Target, a winged helix-turn-helix transcriptional regulator from Halalkalicoccus: MNSNGENQRRTVTDMIIMAAIRKHGPEATTSEIADEIGLSPQLTRYRLSRLELQGELESEIREKNDLWRKI

Starting antibody Fv: VH: QVQLQQSGSEMARPGASVKLPCKASGDTSGEYFDHWVKQRHGHGPEWIGNILTSENDINYAEKFKNKVTLTVDRSSRTVYMHLSRLTSEDSAVYYCTRTDERTGKTYWGQGTSLTVSS VL: DILMTQTPLSLPVSLGDQASISCRSSQNLLFGKNNNWLEWYLQRPGQSPKLLIYKASNRASGVPDRFSGSGSGTDFTLKISRVEAEDLGIYYCFQDLTPPYTFGGGTKLEIK

Backbone model:
């Protein structure tokens, strides 16, 4: 798998996450997003954190189940 | 289908380092965590760490942070587990395993038996 | 770290018996609505572990329907309705909710 394939796959996963957040209203918990997209907790948390670092999302820390919203 | 190929046996002397390969073949287009598991003879398995193969995201159990390094060679579709400063406590079978995040399917290598002795 | 406790440590059976193996986790493995991040493995002598059950109750591909997983939260059970010779070996529960991922201590299913 080449770097272009990896970049495209990462982009598609990010789009699926953003769609899941919109579907849940203005905000969604980590577990709501993971349930919607069908990915593991580890991968879901990783991708959400990357989107926050890129300025696409912001989070509110909630013990074990952070709340995420689009900036 | 994915197959994970490991070397069958490895021998090393105390104080040396080894590099254990896990080579994937078959459909490798998905997102995968590759995990490593240690099993000493007569003991249960123990999770060492994992790597997200599409990224450079590597996680180690605290116990293994100063013993193990995971690296990926994408051109050969091989993950390597590097073990340093070997002792007899490192003698074990080491498994690599892969979970496909979209399908949930899990694949296990056959294991590498590492023997550390003088 | 999430501690995984299995009982019994050894389970002697006759072929055709029902077997039941318990696993308890020190933390809740339920994440989201219905996903308990708990797996069951069988390790036959000289072999790598084989996945039997994922997400507490789902049989992996090719696993016979005499294997069933149940439970939620912190208490989980693997049942084998009619033990066959190929079922002998060591069973491990495994949590894959949060790193470090952890195995139970194992349950050896063996002939009386």
């Amino acid at each position: 798998m080449n770097s272009n394939g990896e970049n495209q796959r990462r982009t598609v996963t990010d789009m699926i996450i953003m769609a899941a957040i919109r579907k849940h209203g203005p905000e969604a918990t980590t577990s709501e997003i993971a349930d919607e997209i069908g990915l593991s907790p580890q991968l879901t948390r990783y991708r959400l954190s990357r989107l926050e670092l890129q300025g696409e999302l912001e989070s509110e820390i909630r013990e074990k189940n952070d709340l995420w919203r689009k900036i | 289908q994915v197959q994970l190929q490991q070397s069958g046996s490895e021998m090393a002397r105390p104080g040396a380092s080894v590099k254990l390969p896990c080579k994937a073949s078959g459909d490798t287009s998905g997102e995968y965590f590759d995990h490593w598991v240690k099993q000493r003879h007569g003991h249960g398995p123990e999770w060492i760490g994992n790597i997200l193969t599409s990224e450079n995201d590597i996680n180690y159990a605290e116990k293994f942070k100063n013993k193990v390094t995971l690296t990926v060679d994408r051109s050969s579709r091989t993950v390597y587990m590097h073990l340093s400063r070997l002792t007899s406590e490192d003698s074990a079978v080491y498994y690599c395993t892969r979970t496909d995040e979209r399908t949930g399917k899990t694949y296990w290598g056959q294991g590498t038996s590492l023997t550390v002795s003088s | 770290d999430i501690l995984m406790t299995q009982t019994p440590l050894s389970l002697p059976v006759s072929l055709g018996d029902q077997a039941s193996i318990s696993c308890r986790s020190s933390q809740n493995l339920l994440f989201g609505k219905n996903n308990n991040w708990l797996e069951w493995y069988l390790q036959r002598p000289g072999q790598s572990p084989k996945l039997l059950i994922y997400k507490a109750s789902n049989r992996a591909s090719g696993v016979p329907d005499r294997f069933s997983g149940s439970g939620s939260g912190t208490d989980f059970t693997l049942k084998i309705s009619r033990v066959e010779a190929e079922d002998l070996g060591i069973y491990y529960c495994f949590q894959d909710l949060t790193p470090p991922y952890t195995f139970g201590g194992g349950t050896k299913l063996e002939i009386k």

The site spans helical residues around T13, T30–D35 and P41–R47, plus the G38–S40 loop. Initially, VH mainly meets Q42, L43, Y46 and R47, while VL covers T30 through P41 and reaches Q42. Numbering is sequential along each chain, and residues without a VH or VL label are the target's. All structures and binding effects here come from computation, not experiment. Each mutant is made from, and compared with, the best design so far, called the incumbent.

What does VH E55Q+R102I do? VH E55 lies against Y46 and salt-bridges R47, while VH R102 grazes T13, I16 and L39.

Result: The pair is predicted to be harmful, and the complex cannot be modelled reliably. Glutamine cannot keep the salt bridge, a possible cause, but the edits are not separated.

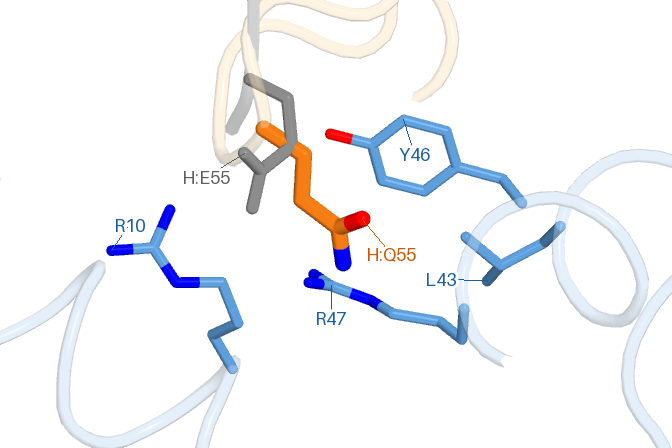
VH E55Q near Y46 and R47, overlaid on the incumbent's pose, with the old side chain gray, the new one orange and target residues blue. Each close-up shows one of several predicted models, with close polar atoms joined by dashes; a bond that most other predictions lack is treated as absent in the text.

How does VL G32M fare, at a glycine that only brushes S31 and D35?

Result: It is predicted to be harmful, with no dependable binding geometry. This loop may need glycine's small size or backbone freedom.

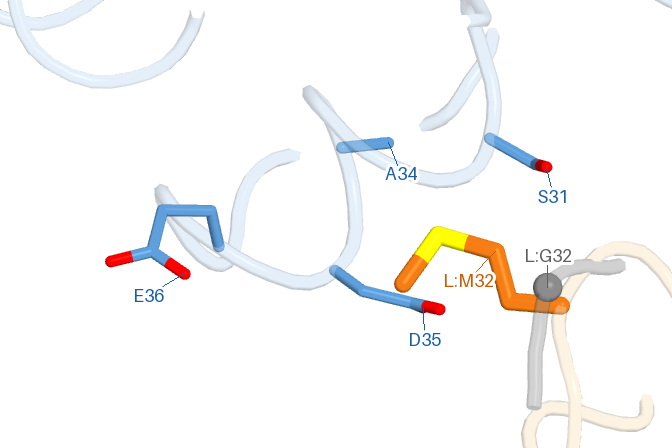
VL G32M near S31 and D35, overlaid on the incumbent's pose.

VH D57 rests against Y46. What happens with VH D57Y?

Result: This edit is predicted to be very helpful and enters the incumbent. The tyrosine keeps the Y46 contact, and VL P99 now meets Q42. An aromatic ring probably offers Y46 a broader surface than a carboxylate, without the cost of burying charge.

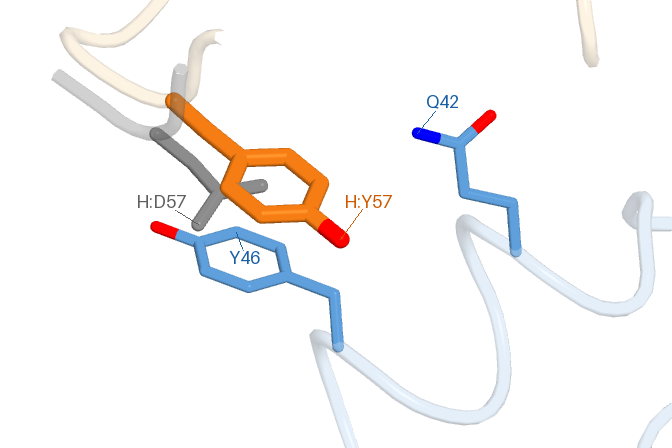
VH D57Y beside Q42 and Y46.

What about VH R102Y + VL L97Y? The arginine skims I16, I37 and L39, and the leucine sits against P41.

Result: Together they are predicted to be helpful, and both are carried forward. VH Y102 hydrogen-bonds to T13 and leans on L39, while VL Y97 stays on P41. VL F31 gains T44 and VL W37 gains L39, although VH E55 loses a salt bridge to R50. Rings plausibly suit both the nonpolar patch and the proline, but neither edit can claim the gain alone.

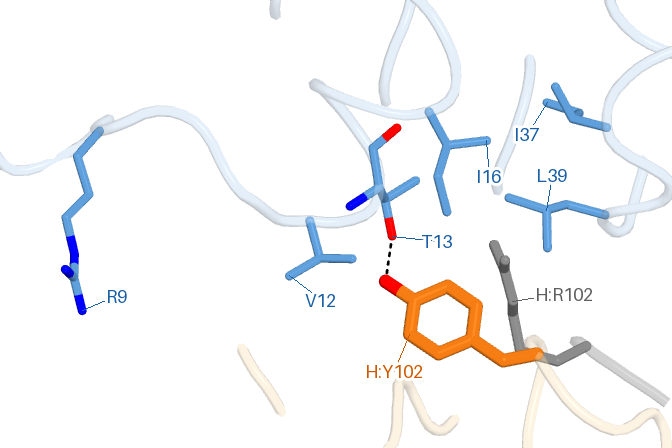
VH R102Y among T13, I16 and L39.

How does VH N50A+L52G+Y102A + VL N34D compare? VH N50 hydrogen-bonds to Q42, VH L52 touches L43 and Y46, VH Y102 holds T13 and L39, and VL N34 makes a backbone hydrogen bond to D35.

Result: The mutant is predicted to be very harmful and has no trustworthy pose. Trimming the VH side chains likely removes both packing and hydrogen bonds, and the new aspartate may repel D35.

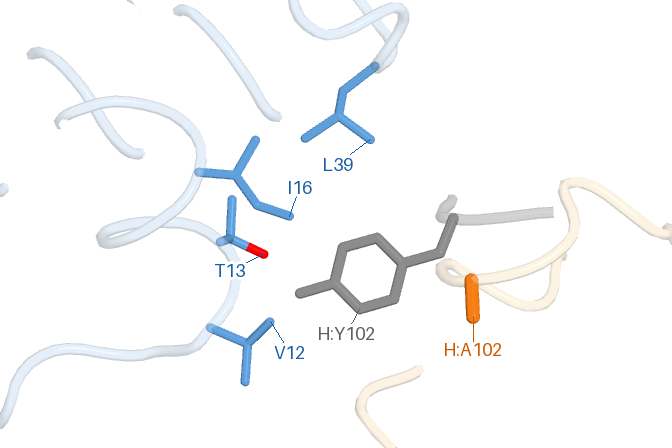
VH Y102A near T13 and L39, overlaid on the incumbent's pose.

What follows from VH F33N+E101Y+Y102F + VL N34R? VH F33 covers Q42 and L43, and VH E101 hydrogen-bonds to S40 and touches L43. VH Y102 bonds to T13, and the VL N34 backbone to D35.

Result: These edits are predicted to be strongly harmful, leaving the binding mode uncertain. Losing the ring over L43, the carboxylate at S40 or the hydroxyl near T13 could each contribute.

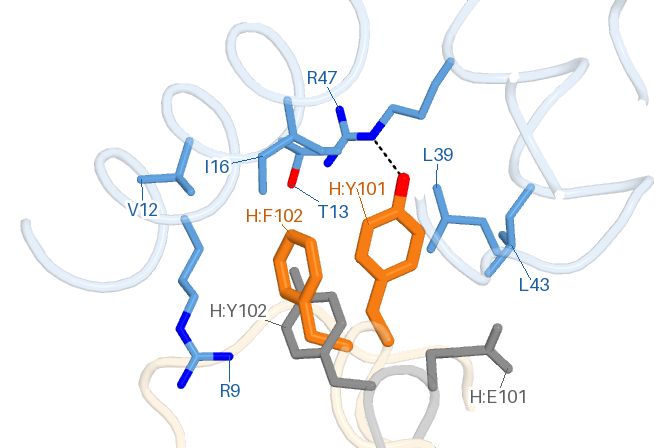
VH E101Y+Y102F with T13, L39 and L43.

And VH E55F+Y102R + VL F31Y+K55H? VH E55 engages Y46 and R47, and VH Y102 engages T13 and L39. VL F31 nestles among T30, A34, P41, T44 and R45, while VL K55 hydrogen-bonds to the G38 backbone.

Result: The set is predicted to be very harmful, and no convincing complex emerges. Removing the acid facing R47 is one suspect, and an added hydroxyl might crowd the VL F31 niche.

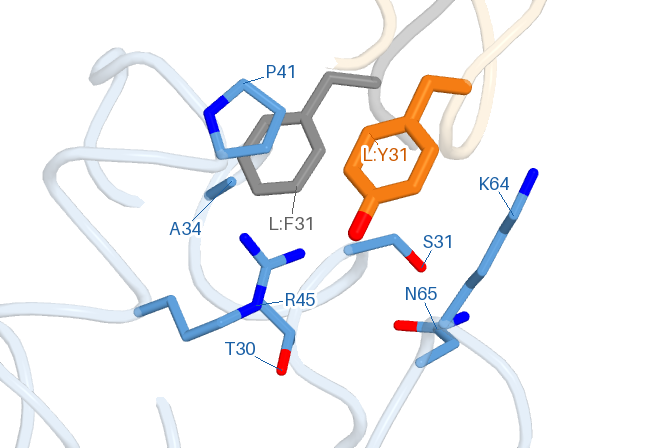
VL F31Y among T30, A34, P41 and R45.

VH Y57 contacts Q42 and Y46 in the incumbent. What is the effect of VH Y57R?

Result: Arginine is predicted to be harmful. It still reaches Y46 but no longer Q42. Since tyrosine outdoes both charged residues, a neutral ring seems the better fit here.

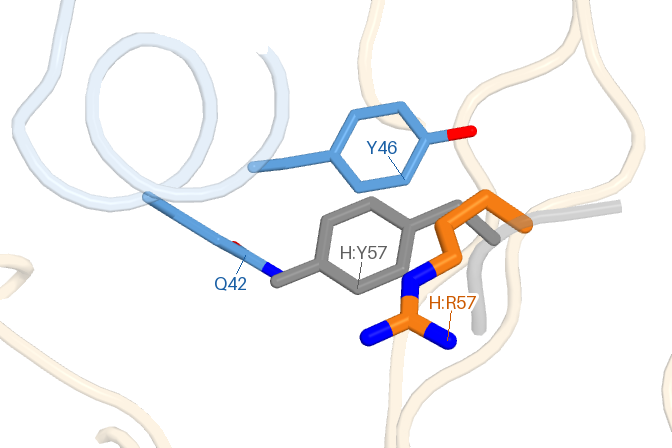
VH Y57R beside Q42 and Y46.

What comes of VL G32H+N34Y, where the glycine lightly touches S31 and D35 and the asparagine's backbone bonds to D35?

Result: The combination is predicted to be harmful. The histidine presses on S31 and D35, and the tyrosine touches D35 without the backbone bond. VL N35 gains a hydrogen bond to D35, but VL F31 loses T44 as it meets S31. The added bulk may shift the loop.

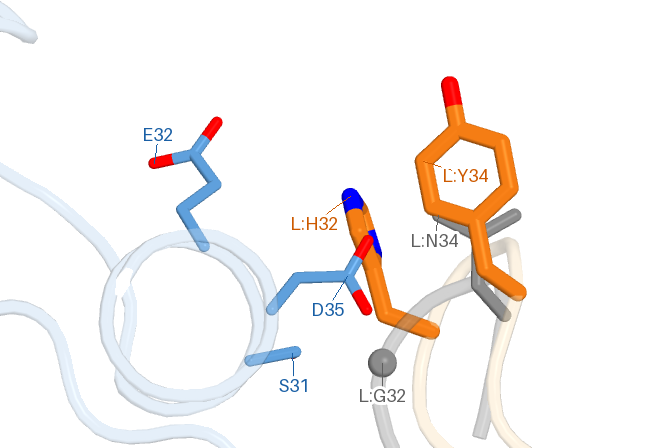
VL G32H+N34Y facing S31 and D35.

How about VH F33Y+Y102I + VL F31G+G32E? VH F33 lies over Q42 and L43, VH Y102 meets T13 and L39, VL F31 fills the niche between A34 and P41, and VL G32 skirts S31 and D35.

Result: This mutant is predicted to be severely harmful and cannot be placed reliably on the target. Likely costs include the emptied niche and an acid next to D35, though no edit is isolated.

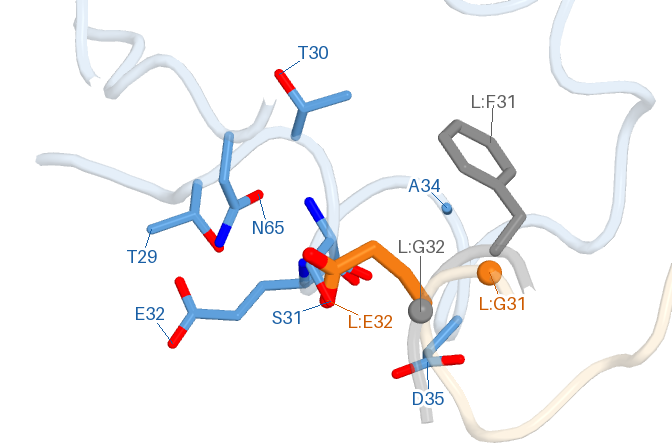
VL F31G+G32E near T30, S31, A34 and D35, overlaid on the incumbent's pose.

What does VH E55D+Y102R + VL K33E+Y97D change? VH E55 bonds to Y46 and R47, VH Y102 to T13, and the VL K33 backbone to D35, while VL Y97 rests on P41.

Result: The edits are predicted to be very harmful. VH D55 keeps Y46 but pairs with R50 instead of R47, and VH R102 only grazes the nonpolar patch. VL E33 loses steady contact, and VL D97 leaves P41 for a salt bridge with K64. The new ion pairs apparently cannot replace the lost ring contacts.

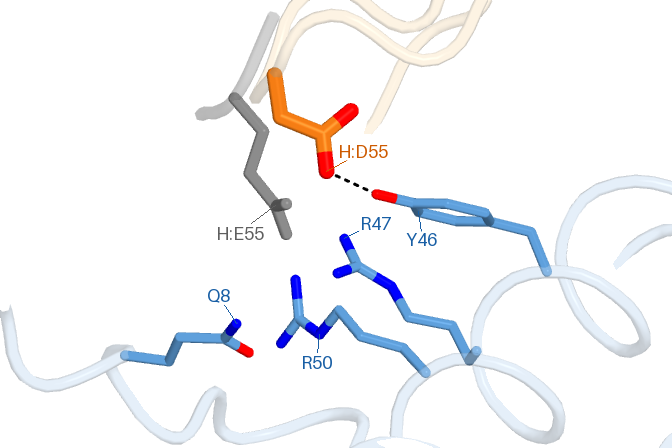
VH E55D with Y46, R47 and R50.

Where does VH N59V + VL G32A+N35Y+Y97V lead? VH N59 brushes Q42, VL G32 brushes S31 and D35, VL N35 brushes A34, and VL Y97 sits on P41.

Result: It is predicted to be strongly harmful. VL A32 contacts S31 and D35, and VL Y35 contacts D35 and G38, but both valines make only glancing contact. VL F31 loses T44 and VL P99 loses Q42. Crowding near D35 and thinner cover on P41 may both matter.

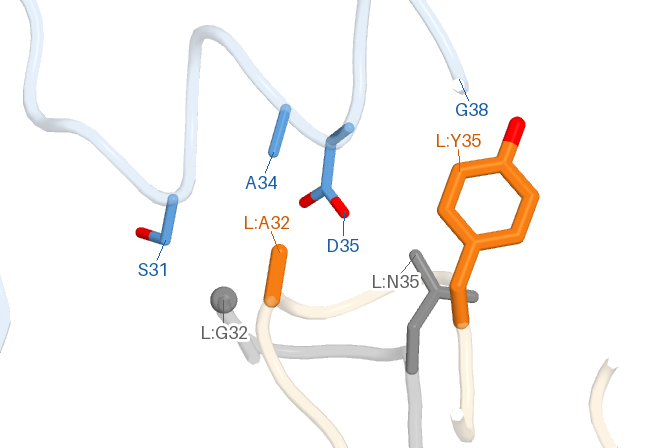
VL G32A+N35Y near S31, D35 and G38.

What happens with VH E55D + VL D96N? The glutamate holds Y46 and R47, and the aspartate just reaches P41.

Result: The pair is predicted to be harmless, with no clear gain, so the incumbent stays. VH D55 keeps its hydrogen bond and salt bridge, and VL N96 remains peripheral. VH Y102 adds V12 and I16 and VH E31 bonds to T13, without evident benefit.

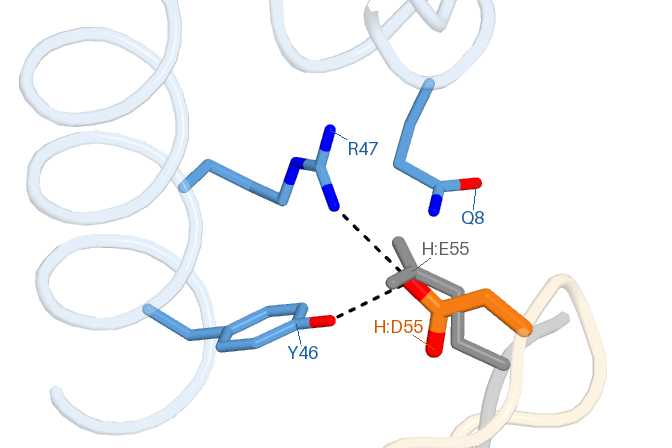
VH E55D, from the paired mutant, beside Y46 and R47.

What does VH E55D do alone, at that same contact with Y46 and R47?

Result: It is predicted to be harmless but no improvement, and is not adopted. The contacts persist, suggesting that either acid can reach. The large loss in the VL K33E-containing mutant therefore probably involved its other edits.

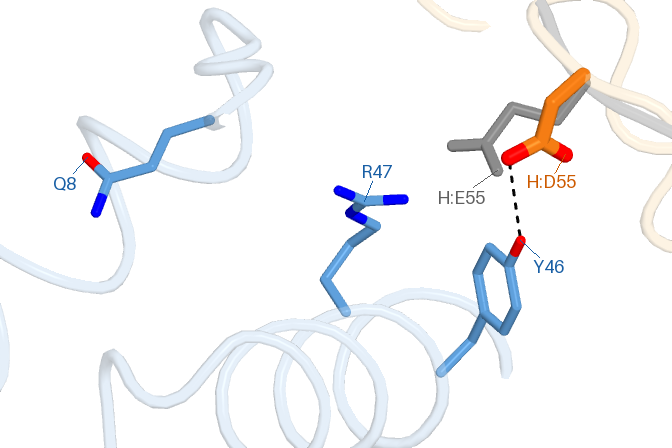
VH E55D alone, beside Y46 and R47.

How does VH T53A+E55D+G104R + VL D96N fare? VH T53 and VH G104 have no lasting target contact, VH E55 holds Y46 and R47, and VL D96 grazes P41.

Result: This mutant is predicted to be helpful and becomes the incumbent. VH D55 keeps its partners, VH A53 stays off the target, and VH R104 only brushes S40. VH Y102 gains I16, and VL N34 adds a hydrogen bond to D35. Because VH E55D + VL D96N was neutral, the gain seems to need one or both of the other edits. Their own contacts do not explain it.

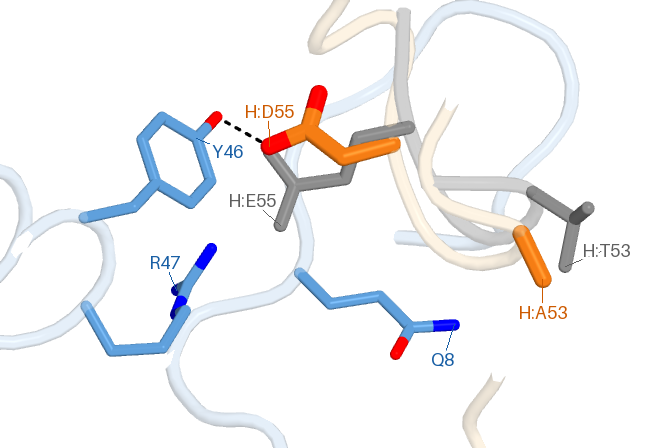
VH T53A+E55D with Y46 and R47.

The best design overall carries VH T53A+E55D+D57Y+R102Y+G104R + VL D96N+L97Y. It is predicted to bind far better than the start, with a confidently modelled interface.

Final sequence: VH: QVQLQQSGSEMARPGASVKLPCKASGDTSGEYFDHWVKQRHGHGPEWIGNILASDNYINYAEKFKNKVTLTVDRSSRTVYMHLSRLTSEDSAVYYCTRTDEYTRKTYWGQGTSLTVSS VL: DILMTQTPLSLPVSLGDQASISCRSSQNLLFGKNNNWLEWYLQRPGQSPKLLIYKASNRASGVPDRFSGSGSGTDFTLKISRVEAEDLGIYYCFQNYTPPYTFGGGTKLEIK

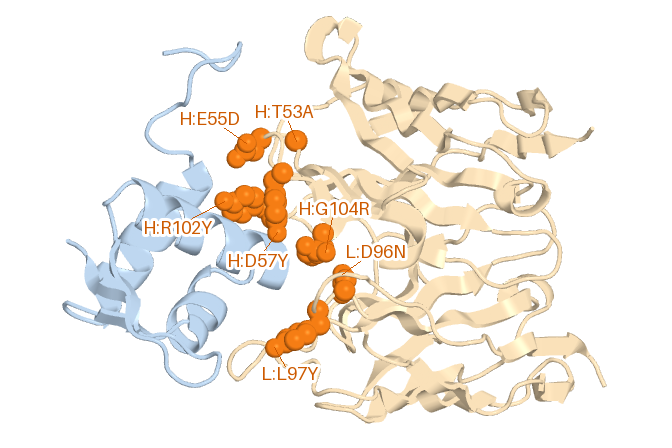
The final complex, with the target pale blue, the binder pale orange and side chains that differ from the start as orange spheres.

What does this target want from a binder? The predictions favor tyrosine at VH 57 against Q42 and Y46, the clearest single gain, and either acid at VH 55 facing R47. They also favor tyrosines at VH 102, by T13, I16 and L39, and at VL 97 on P41, though these arrived together.

The modelled interface further rests on nonpolar cover from VH F33 and VH L52 over L43, and from VL F31 and VL W37 around P41. Hydrogen bonds link VH N50 and VL Y101 to Q42, VH E101 to S40, VL K33 and VL N34 to D35, and VL K55 to G38. None of these was tested singly.

The predictions argue against charge at VH 57, replacing the glycine at VL 32, and stripping away interface rings. Combinations that add bulk or acids beside D35 also fare poorly, even when they make new contacts.